The target is the tRNA(fMet)-specific endonuclease VapC from Halobacteria: MKLLETSFLVDYLNEQPYTIEYLEANAQAEYAISTITLYEVYAGAIRSTASGETIETITDAIAWADVVAFDESAAREAADIRAALLDRGSSIPAPDILNTGVARSLGCELIATDEHFAEIPQLNTHNPRDSHS

The starting binder is a nanobody: QVQLQESGGGLVQAGGSLRLSCTTSGFTFGIAAVSWFRQAPGEEREFVGAITWRSGSTDYADSVKGRFTISRDNAKNTFYLQMNSLKTEDTAVYYCAAGSGIRYRQAESFRYWGQGTQVTVSS

Structure prediction before any mutation:
Amino acid sequence: MKLLETSFLVDYLNEQPYTIEYLEANAQAEYAISTITLYEVYAGAIRSTASGETIETITDAIAWADVVAFDESAAREAADIRAALLDRGSSIPAPDILNTGVARSLGCELIATDEHFAEIPQLNTHNPRDSHS
Amino acid sequence: QVQLQESGGGLVQAGGSLRLSCTTSGFTFGIAAVSWFRQAPGEEREFVGAITWRSGSTDYADSVKGRFTISRDNAKNTFYLQMNSLKTEDTAVYYCAAGSGIRYRQAESFRYWGQGTQVTVSS
């Protein structure tokens, strides 16, 4: 299962071509979106002046993915991740840490574009902009 | 690959009606709304109206509100534009477009387009 991080989801909702290319190339995968990411996207939609940027339209646009909660298991994983990052002197925004906790608790590959996610211990990450090997 | 095909265009007298169809095929990510646009010669594409795929919520340009109605047939993957009380100003090529619908009024926000169908309204 692949967890779509907030930066990827925002780009997808903004019609960025690389996002559709990735999803179509991996059409057989199971996709998830965390409630942390949904909170961030919904909060932006509520403040938006764009006619189509509503919770209703966003929910329709992501209907192909599973919504996964930030639960107690994710909270324990996020706490461990935060502690490990502090021990290394790394600084990563709190919502990103919470999302990595969800991904690690479920054994998901995290799909994200920010390079700082590669610093997270015991987490598989993939940047779909880095498709060259 | 998503494909869209418009049909139902033609010549009609002012005050008349036409119904356009937009048939969709192929499934892909990022399709949650259909918008209708129109383009008269020498003009940019103009928003006409939109419908969301799952909820069926609609919105319309002020110039067509009360005259045009968008509907859908989920079983046929087809969207309709019912155009009533047509005016000569409604003469244009009509396009359907599909995408996420986040910016459904903006033509540049859509990746998938039909080839268009001509509507000509004579006085």

The site includes the target's helical residues Tyr12, Leu13, Pro17, Ile20 and Leu23, the loop from Ala50 to Glu53, and the stretch from Thr57 to Trp64. It mixes hydrophobic side chains with acidic ones such as Glu15 and Glu24. Numbering runs sequentially along each chain, without an antibody scheme. All structures and outcomes here are computed, and none comes from an experiment.

What happens when the starting nanobody, which has no reliable placement on the target, takes Gly101 to Lys and Ile102 to Asn in its CDR3 loop?

Predicted binding is weaker, and both swaps are dropped. The placement stays uncertain, so no contacts can explain the result.

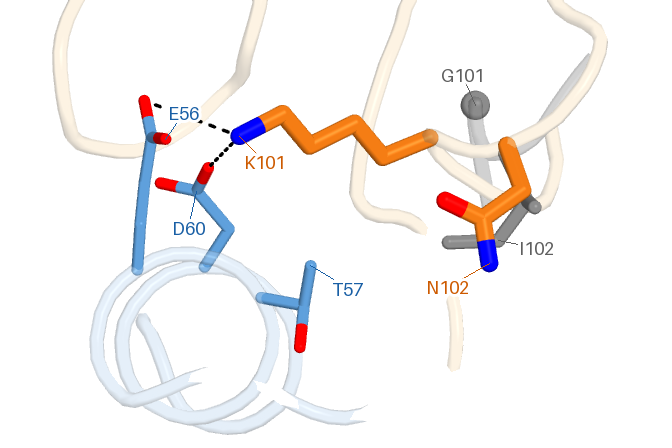
Gly101 to Lys and Ile102 to Asn, with the old binder overlaid on the new pose, old side chains gray, new ones orange, and target Glu56, Thr57 and Asp60 blue. The close-ups each come from a single predicted structure, whose polar contacts are dashed; a bond that most other predictions lack is treated as absent in the text.

What about Ser100 to Asn and Ile102 to Val, from the same unsettled start?

The calculation favors this variant, which becomes the best design so far. Asn100 hydrogen-bonds to the backbone of target Tyr12 and Leu13, touches Ala61, and bonds through its own backbone to Glu15. Val102 rests against target Leu13 and Glu53, its backbone bonding to Thr57. Together they probably anchor CDR3, though their shares cannot be separated.

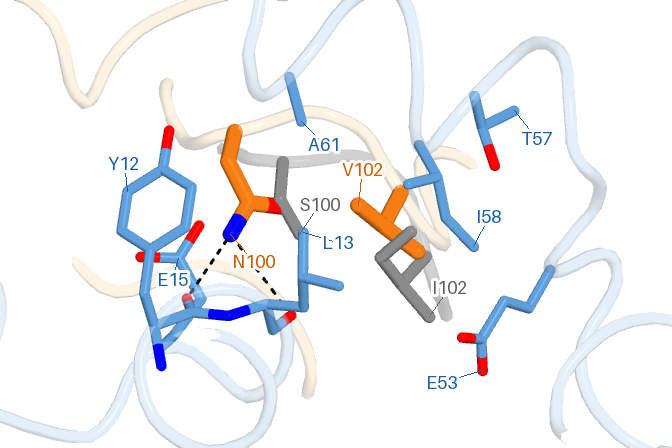
Ser100 to Asn and Ile102 to Val, with target Tyr12, Leu13, Glu15, Glu53 and Thr57.

Binder Arg111 in CDR3 lies against target Pro17. What does Arg111 to Tyr do?

It strengthens predicted binding and is kept. Tyr111 covers target Pro17 and Ile20 and bonds through its backbone to Glu15, while binder Tyr112 gains contact with target Ile20 and Glu24. A ring likely suits this hydrophobic patch better than a charged chain, outweighing hydrogen bonds lost at binder positions 100 and 102.

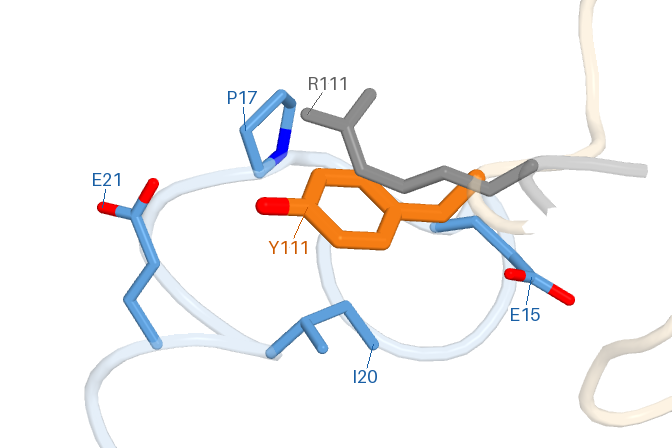
Arg111 to Tyr, with target Glu15, Pro17, Ile20 and Glu21.

Binder Val102 now touches target Leu13, Glu53 and Ile58, while Tyr111 covers Pro17 and Ile20. How do Val102 to Ile and Tyr111 to His fare?

The pair is disfavored by the calculation and set aside. Ile102 adds contact with target Thr57 but loses a backbone hydrogen bond with Glu53, and His111 gives up Pro17. Either loss could be responsible.

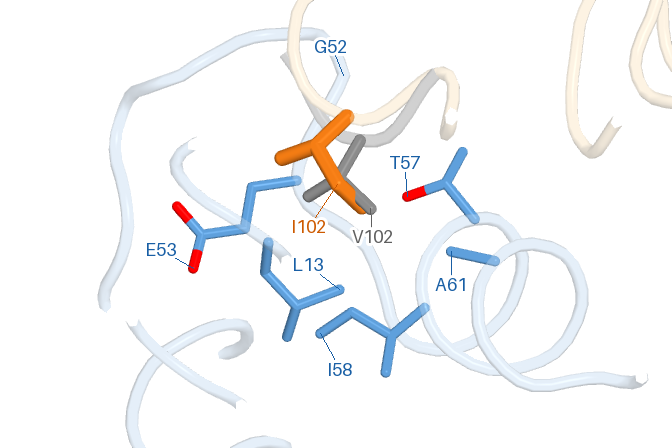
Val102 to Ile, with target Leu13, Glu53, Thr57 and Ile58.

Arg103 in CDR3 hydrogen-bonds to target Asn14 and forms a salt bridge with Glu53. What follows from Arg103 to Asn?

Predicted binding is about the same, so Arg stays. Asn103 only grazes target Asn14 and Ser51 through Glu53. The salt bridge may be worth little, or a new hydrogen bond from binder Tyr111 to target Glu21 may compensate.

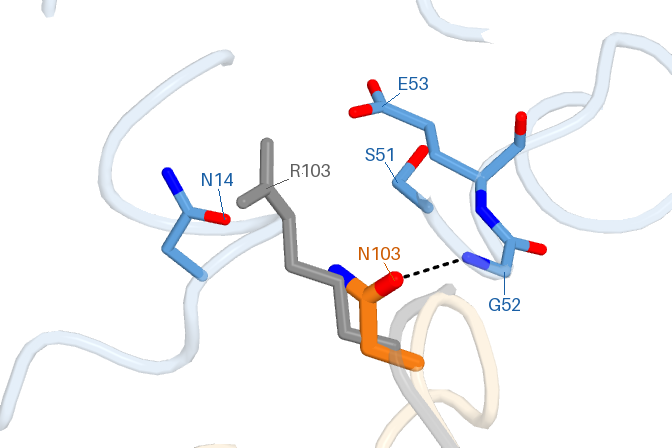
Arg103 to Asn, with target Asn14, Ser51, Gly52 and Glu53.

In CDR3, Ser109 brushes target Asn14 and Glu15, while Tyr112 touches Ile20 and hydrogen-bonds to Glu24. What of Ser109 to Ile with Tyr112 to Gln?

Predicted binding weakens, and neither is kept. Ile109 settles against target Glu15, but Gln112 makes no lasting contact, and binder Tyr111 loses its backbone bond to Glu15. Removing the ring at 112 plausibly costs more than Ile109 adds.

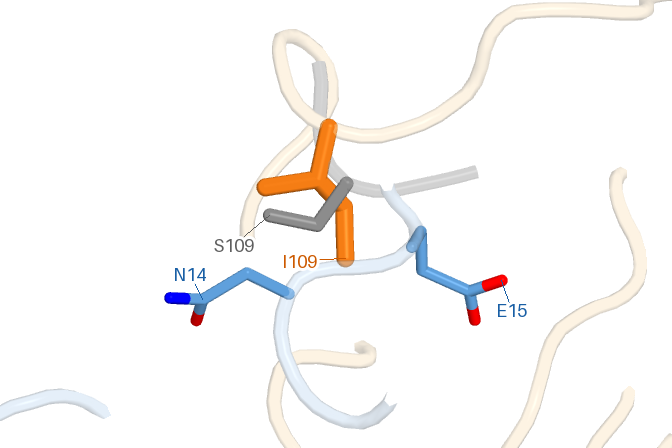
Ser109 to Ile, with target Asn14 and Glu15.

Binder Asn100 bonds to the backbone of target Tyr12 and nestles among Leu13, Glu15 and Ala61. How does Asn100 to Phe compare?

Predicted binding is far weaker, so Asn stays. The nanobody no longer finds a dependable placement. Phe cannot make Asn's side-chain hydrogen bond, and its bulk may also crowd the site.

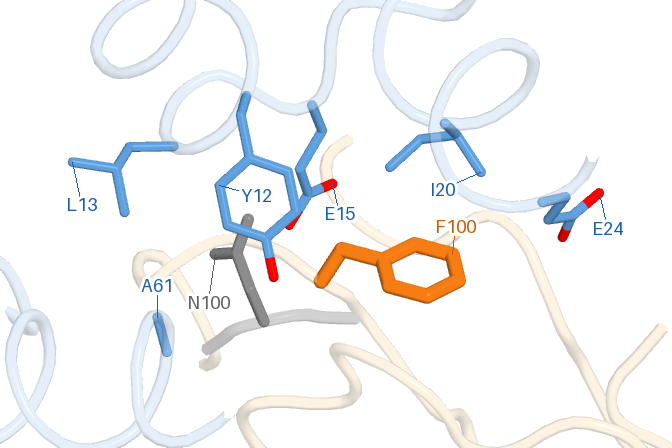
Asn100 to Phe, with target Tyr12, Leu13, Glu15 and Ala61.

Binder Val102 and Arg103 both engage target Glu53, and touch Leu13 and Asn14 respectively. What comes of Val102 to Leu and Arg103 to Tyr?

The calculation strongly disfavors the variant, and it is discarded. Its position on the target becomes uncertain. Since position 103 tolerates Asn, lost charge alone is an unlikely cause, and the shape of Leu or Tyr may not fit.

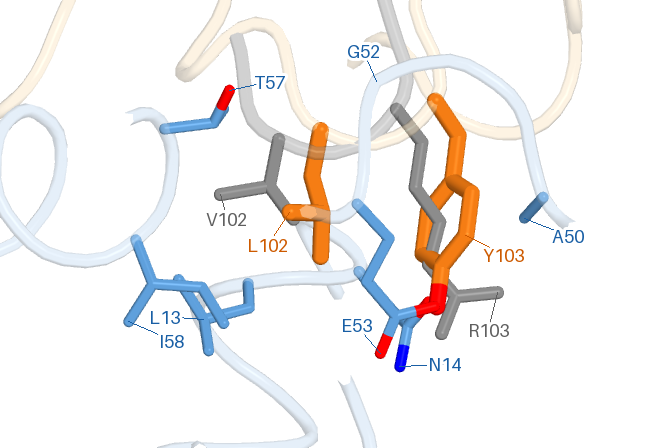
Val102 to Leu and Arg103 to Tyr, with target Leu13, Asn14, Glu53 and Ile58.

Neither Thr52 in CDR2 nor Gln106 in CDR3 consistently meets the target. What happens with Thr52 to Ser and Gln106 to Thr?

Predicted binding is stronger, and both enter the best design so far. Ser52 still makes no lasting contact, and Thr106 just skims target Ser51. Elsewhere, binder Ile31 reaches target Ile20 and Val102 regains its bond to Thr57, while binder Tyr111 and Tyr112 lose contacts. These mixed changes do not clearly explain the gain.

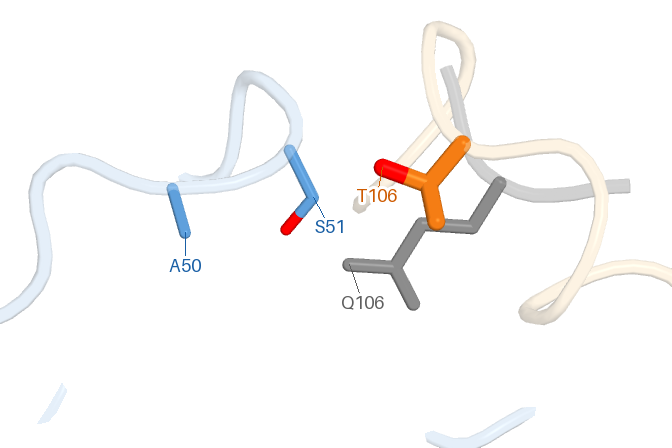
Gln106 to Thr, with target Ala50 and Ser51.

The backbone of Gly30 in CDR1 and the side chain of binder Asn100 both hydrogen-bond to target Tyr12. How do Gly30 to Leu and Asn100 to Ser perform?

They weaken predicted binding and are dropped. Leu30 lies against target Tyr12, Ile20, Leu23 and Trp64, while Ser100 bonds to Glu15 but not to Tyr12. That missing bond, or contacts lost by neighboring CDR1 residues, may outweigh the added hydrophobic contact.

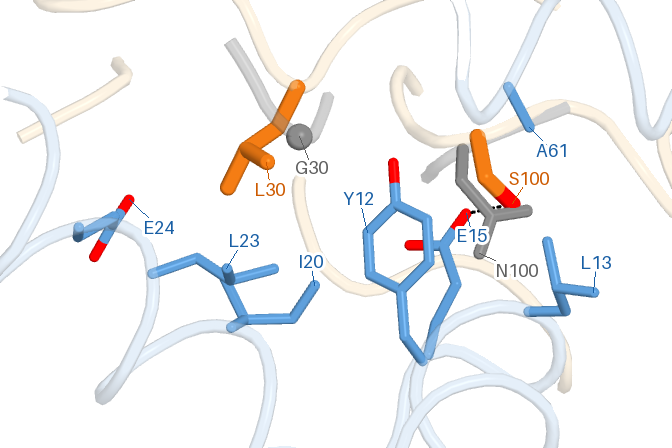
Gly30 to Leu and Asn100 to Ser, with target Tyr12, Glu15, Ile20 and Leu23.

Phe110 in CDR3 has no stable contact with the target. What is the effect of Phe110 to Trp?

The swap is disfavored by the calculation and not adopted. Trp110 only brushes target Glu15. CDR3 gains contacts elsewhere while CDR1 loses some, leaving the cause unclear.

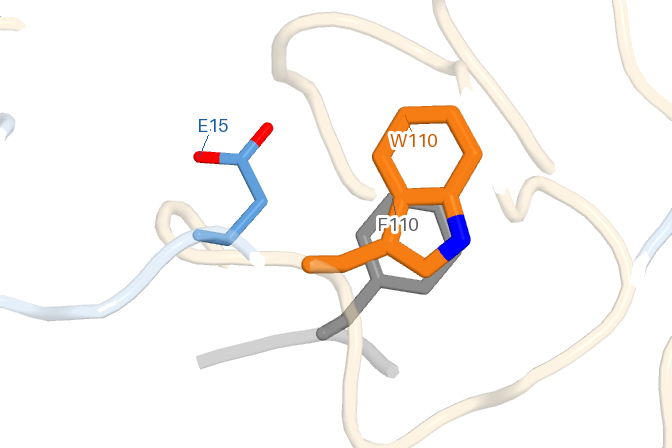
Phe110 to Trp, with target Glu15.

Phe29 in CDR1 sits against target Leu23, Ala27, Tyr31 and Trp64, and Arg105 in CDR3 grazes Ser51. What about Phe29 to Ile and Arg105 to Tyr?

Predicted binding is weaker, so the best design so far stands. Tyr105 bonds to the backbone of target Ser51, but Ile29 misses Ala27, and binder Val102 loses its bond to Thr57. Ile may fill the patch less well than Phe, though neither swap is tested alone.

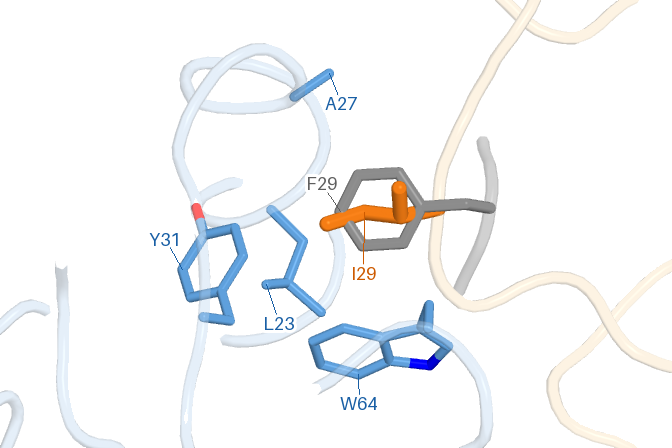
Phe29 to Ile, with target Leu23, Ala27, Tyr31 and Trp64.

Binder Asn100 engages target Tyr12, Glu15 and Ala61, and Tyr111 now touches only Pro17. What do Asn100 to Thr and Tyr111 to His bring?

The calculation disfavors them, and neither carries forward. His111 still meets target Pro17. Thr100 bonds to Glu15 but loses Ala61 and the bond to Tyr12's backbone, suggesting that it is too short, although His may also contribute.

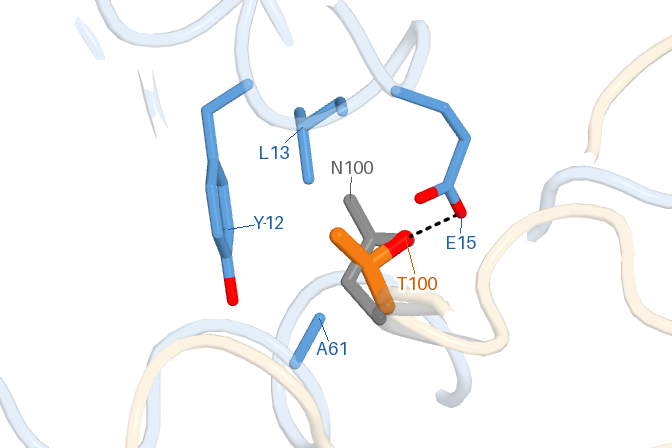
Asn100 to Thr, with target Tyr12, Leu13, Glu15 and Ala61.

With binder Asn100 bonded to target Tyr12 and Glu15, and Val102 to Glu53 and Thr57, what follows from Asn100 to Ser and Val102 to Ile?

Predicted binding falls sharply, and the variant is rejected. Restoring these starting residues leaves the nanobody without a reliable placement again, so the other retained swaps apparently cannot hold it there.

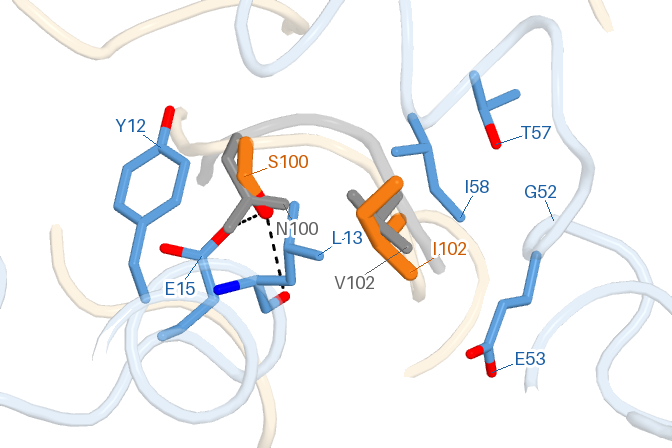
Asn100 to Ser and Val102 to Ile, with target Tyr12, Glu15, Glu53 and Thr57.

Binder Gly30 bonds through its backbone to target Tyr12, and Phe110 has no lasting contact. What if Gly30 to Leu and Phe110 to Trp come together?

Predicted binding is stronger, and both are kept. Leu30 fits against target Tyr12, Leu23 and Trp64, while Trp110 again just brushes Glu15. Binder Asn100 and Tyr104 gain hydrogen bonds to target Glu15 and Ser51 respectively. Because Trp110 alone is disfavored, Leu30 makes the difference here, probably by burying hydrophobic surface. Its earlier setback may therefore reflect the accompanying Ser100.

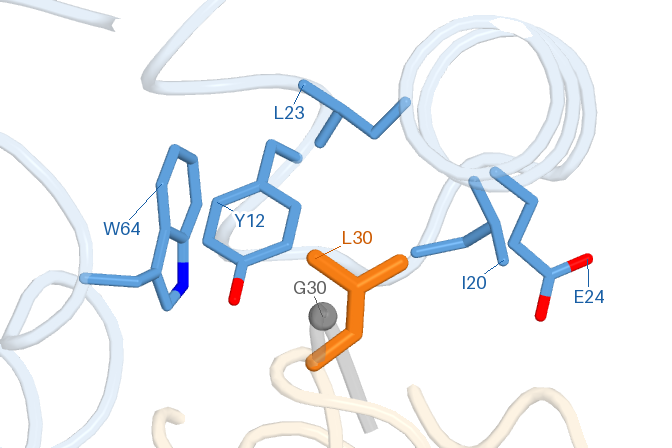
Gly30 to Leu, with target Tyr12, Ile20, Leu23 and Trp64.

This variant is the best overall, with a confidently modelled interface and far stronger predicted binding than the start: QVQLQESGGGLVQAGGSLRLSCTTSGFTFLIAAVSWFRQAPGEEREFVGAISWRSGSTDYADSVKGRFTISRDNAKNTFYLQMNSLKTEDTAVYYCAAGNGVRYRTAESWYYWGQGTQVTVSS

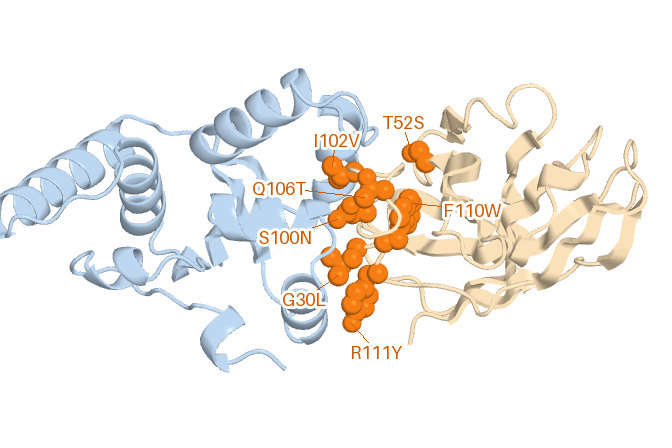
The final complex, with the target pale blue, the binder pale orange, and side chains that differ from the start as orange spheres.

What does this target want from a binder?

The predictions favor a CDR3 anchored by Asn100, whose amide reaches the backbone of target Tyr12, and by a compact Val102 beside Leu13 and Ile58. Backbone hydrogen bonds from binder positions 102, 104 and 105 secure the target's Ser51 to Glu53 loop. Hydrophobic cover is also favored, with binder Phe29 and Leu30 against target Leu23 and Trp64, and Tyr111 and Tyr112 over Ile20, hydrogen-bonding to Glu21 and Glu24. Despite the acidic site, a positive charge at binder position 103 appears optional.

The calculation argues against Phe at binder position 100. Less certainly, since they come in paired swaps, it also disfavors Ser or Thr there, larger hydrophobic side chains at 102, and replacing Phe29, Tyr111 or Tyr112.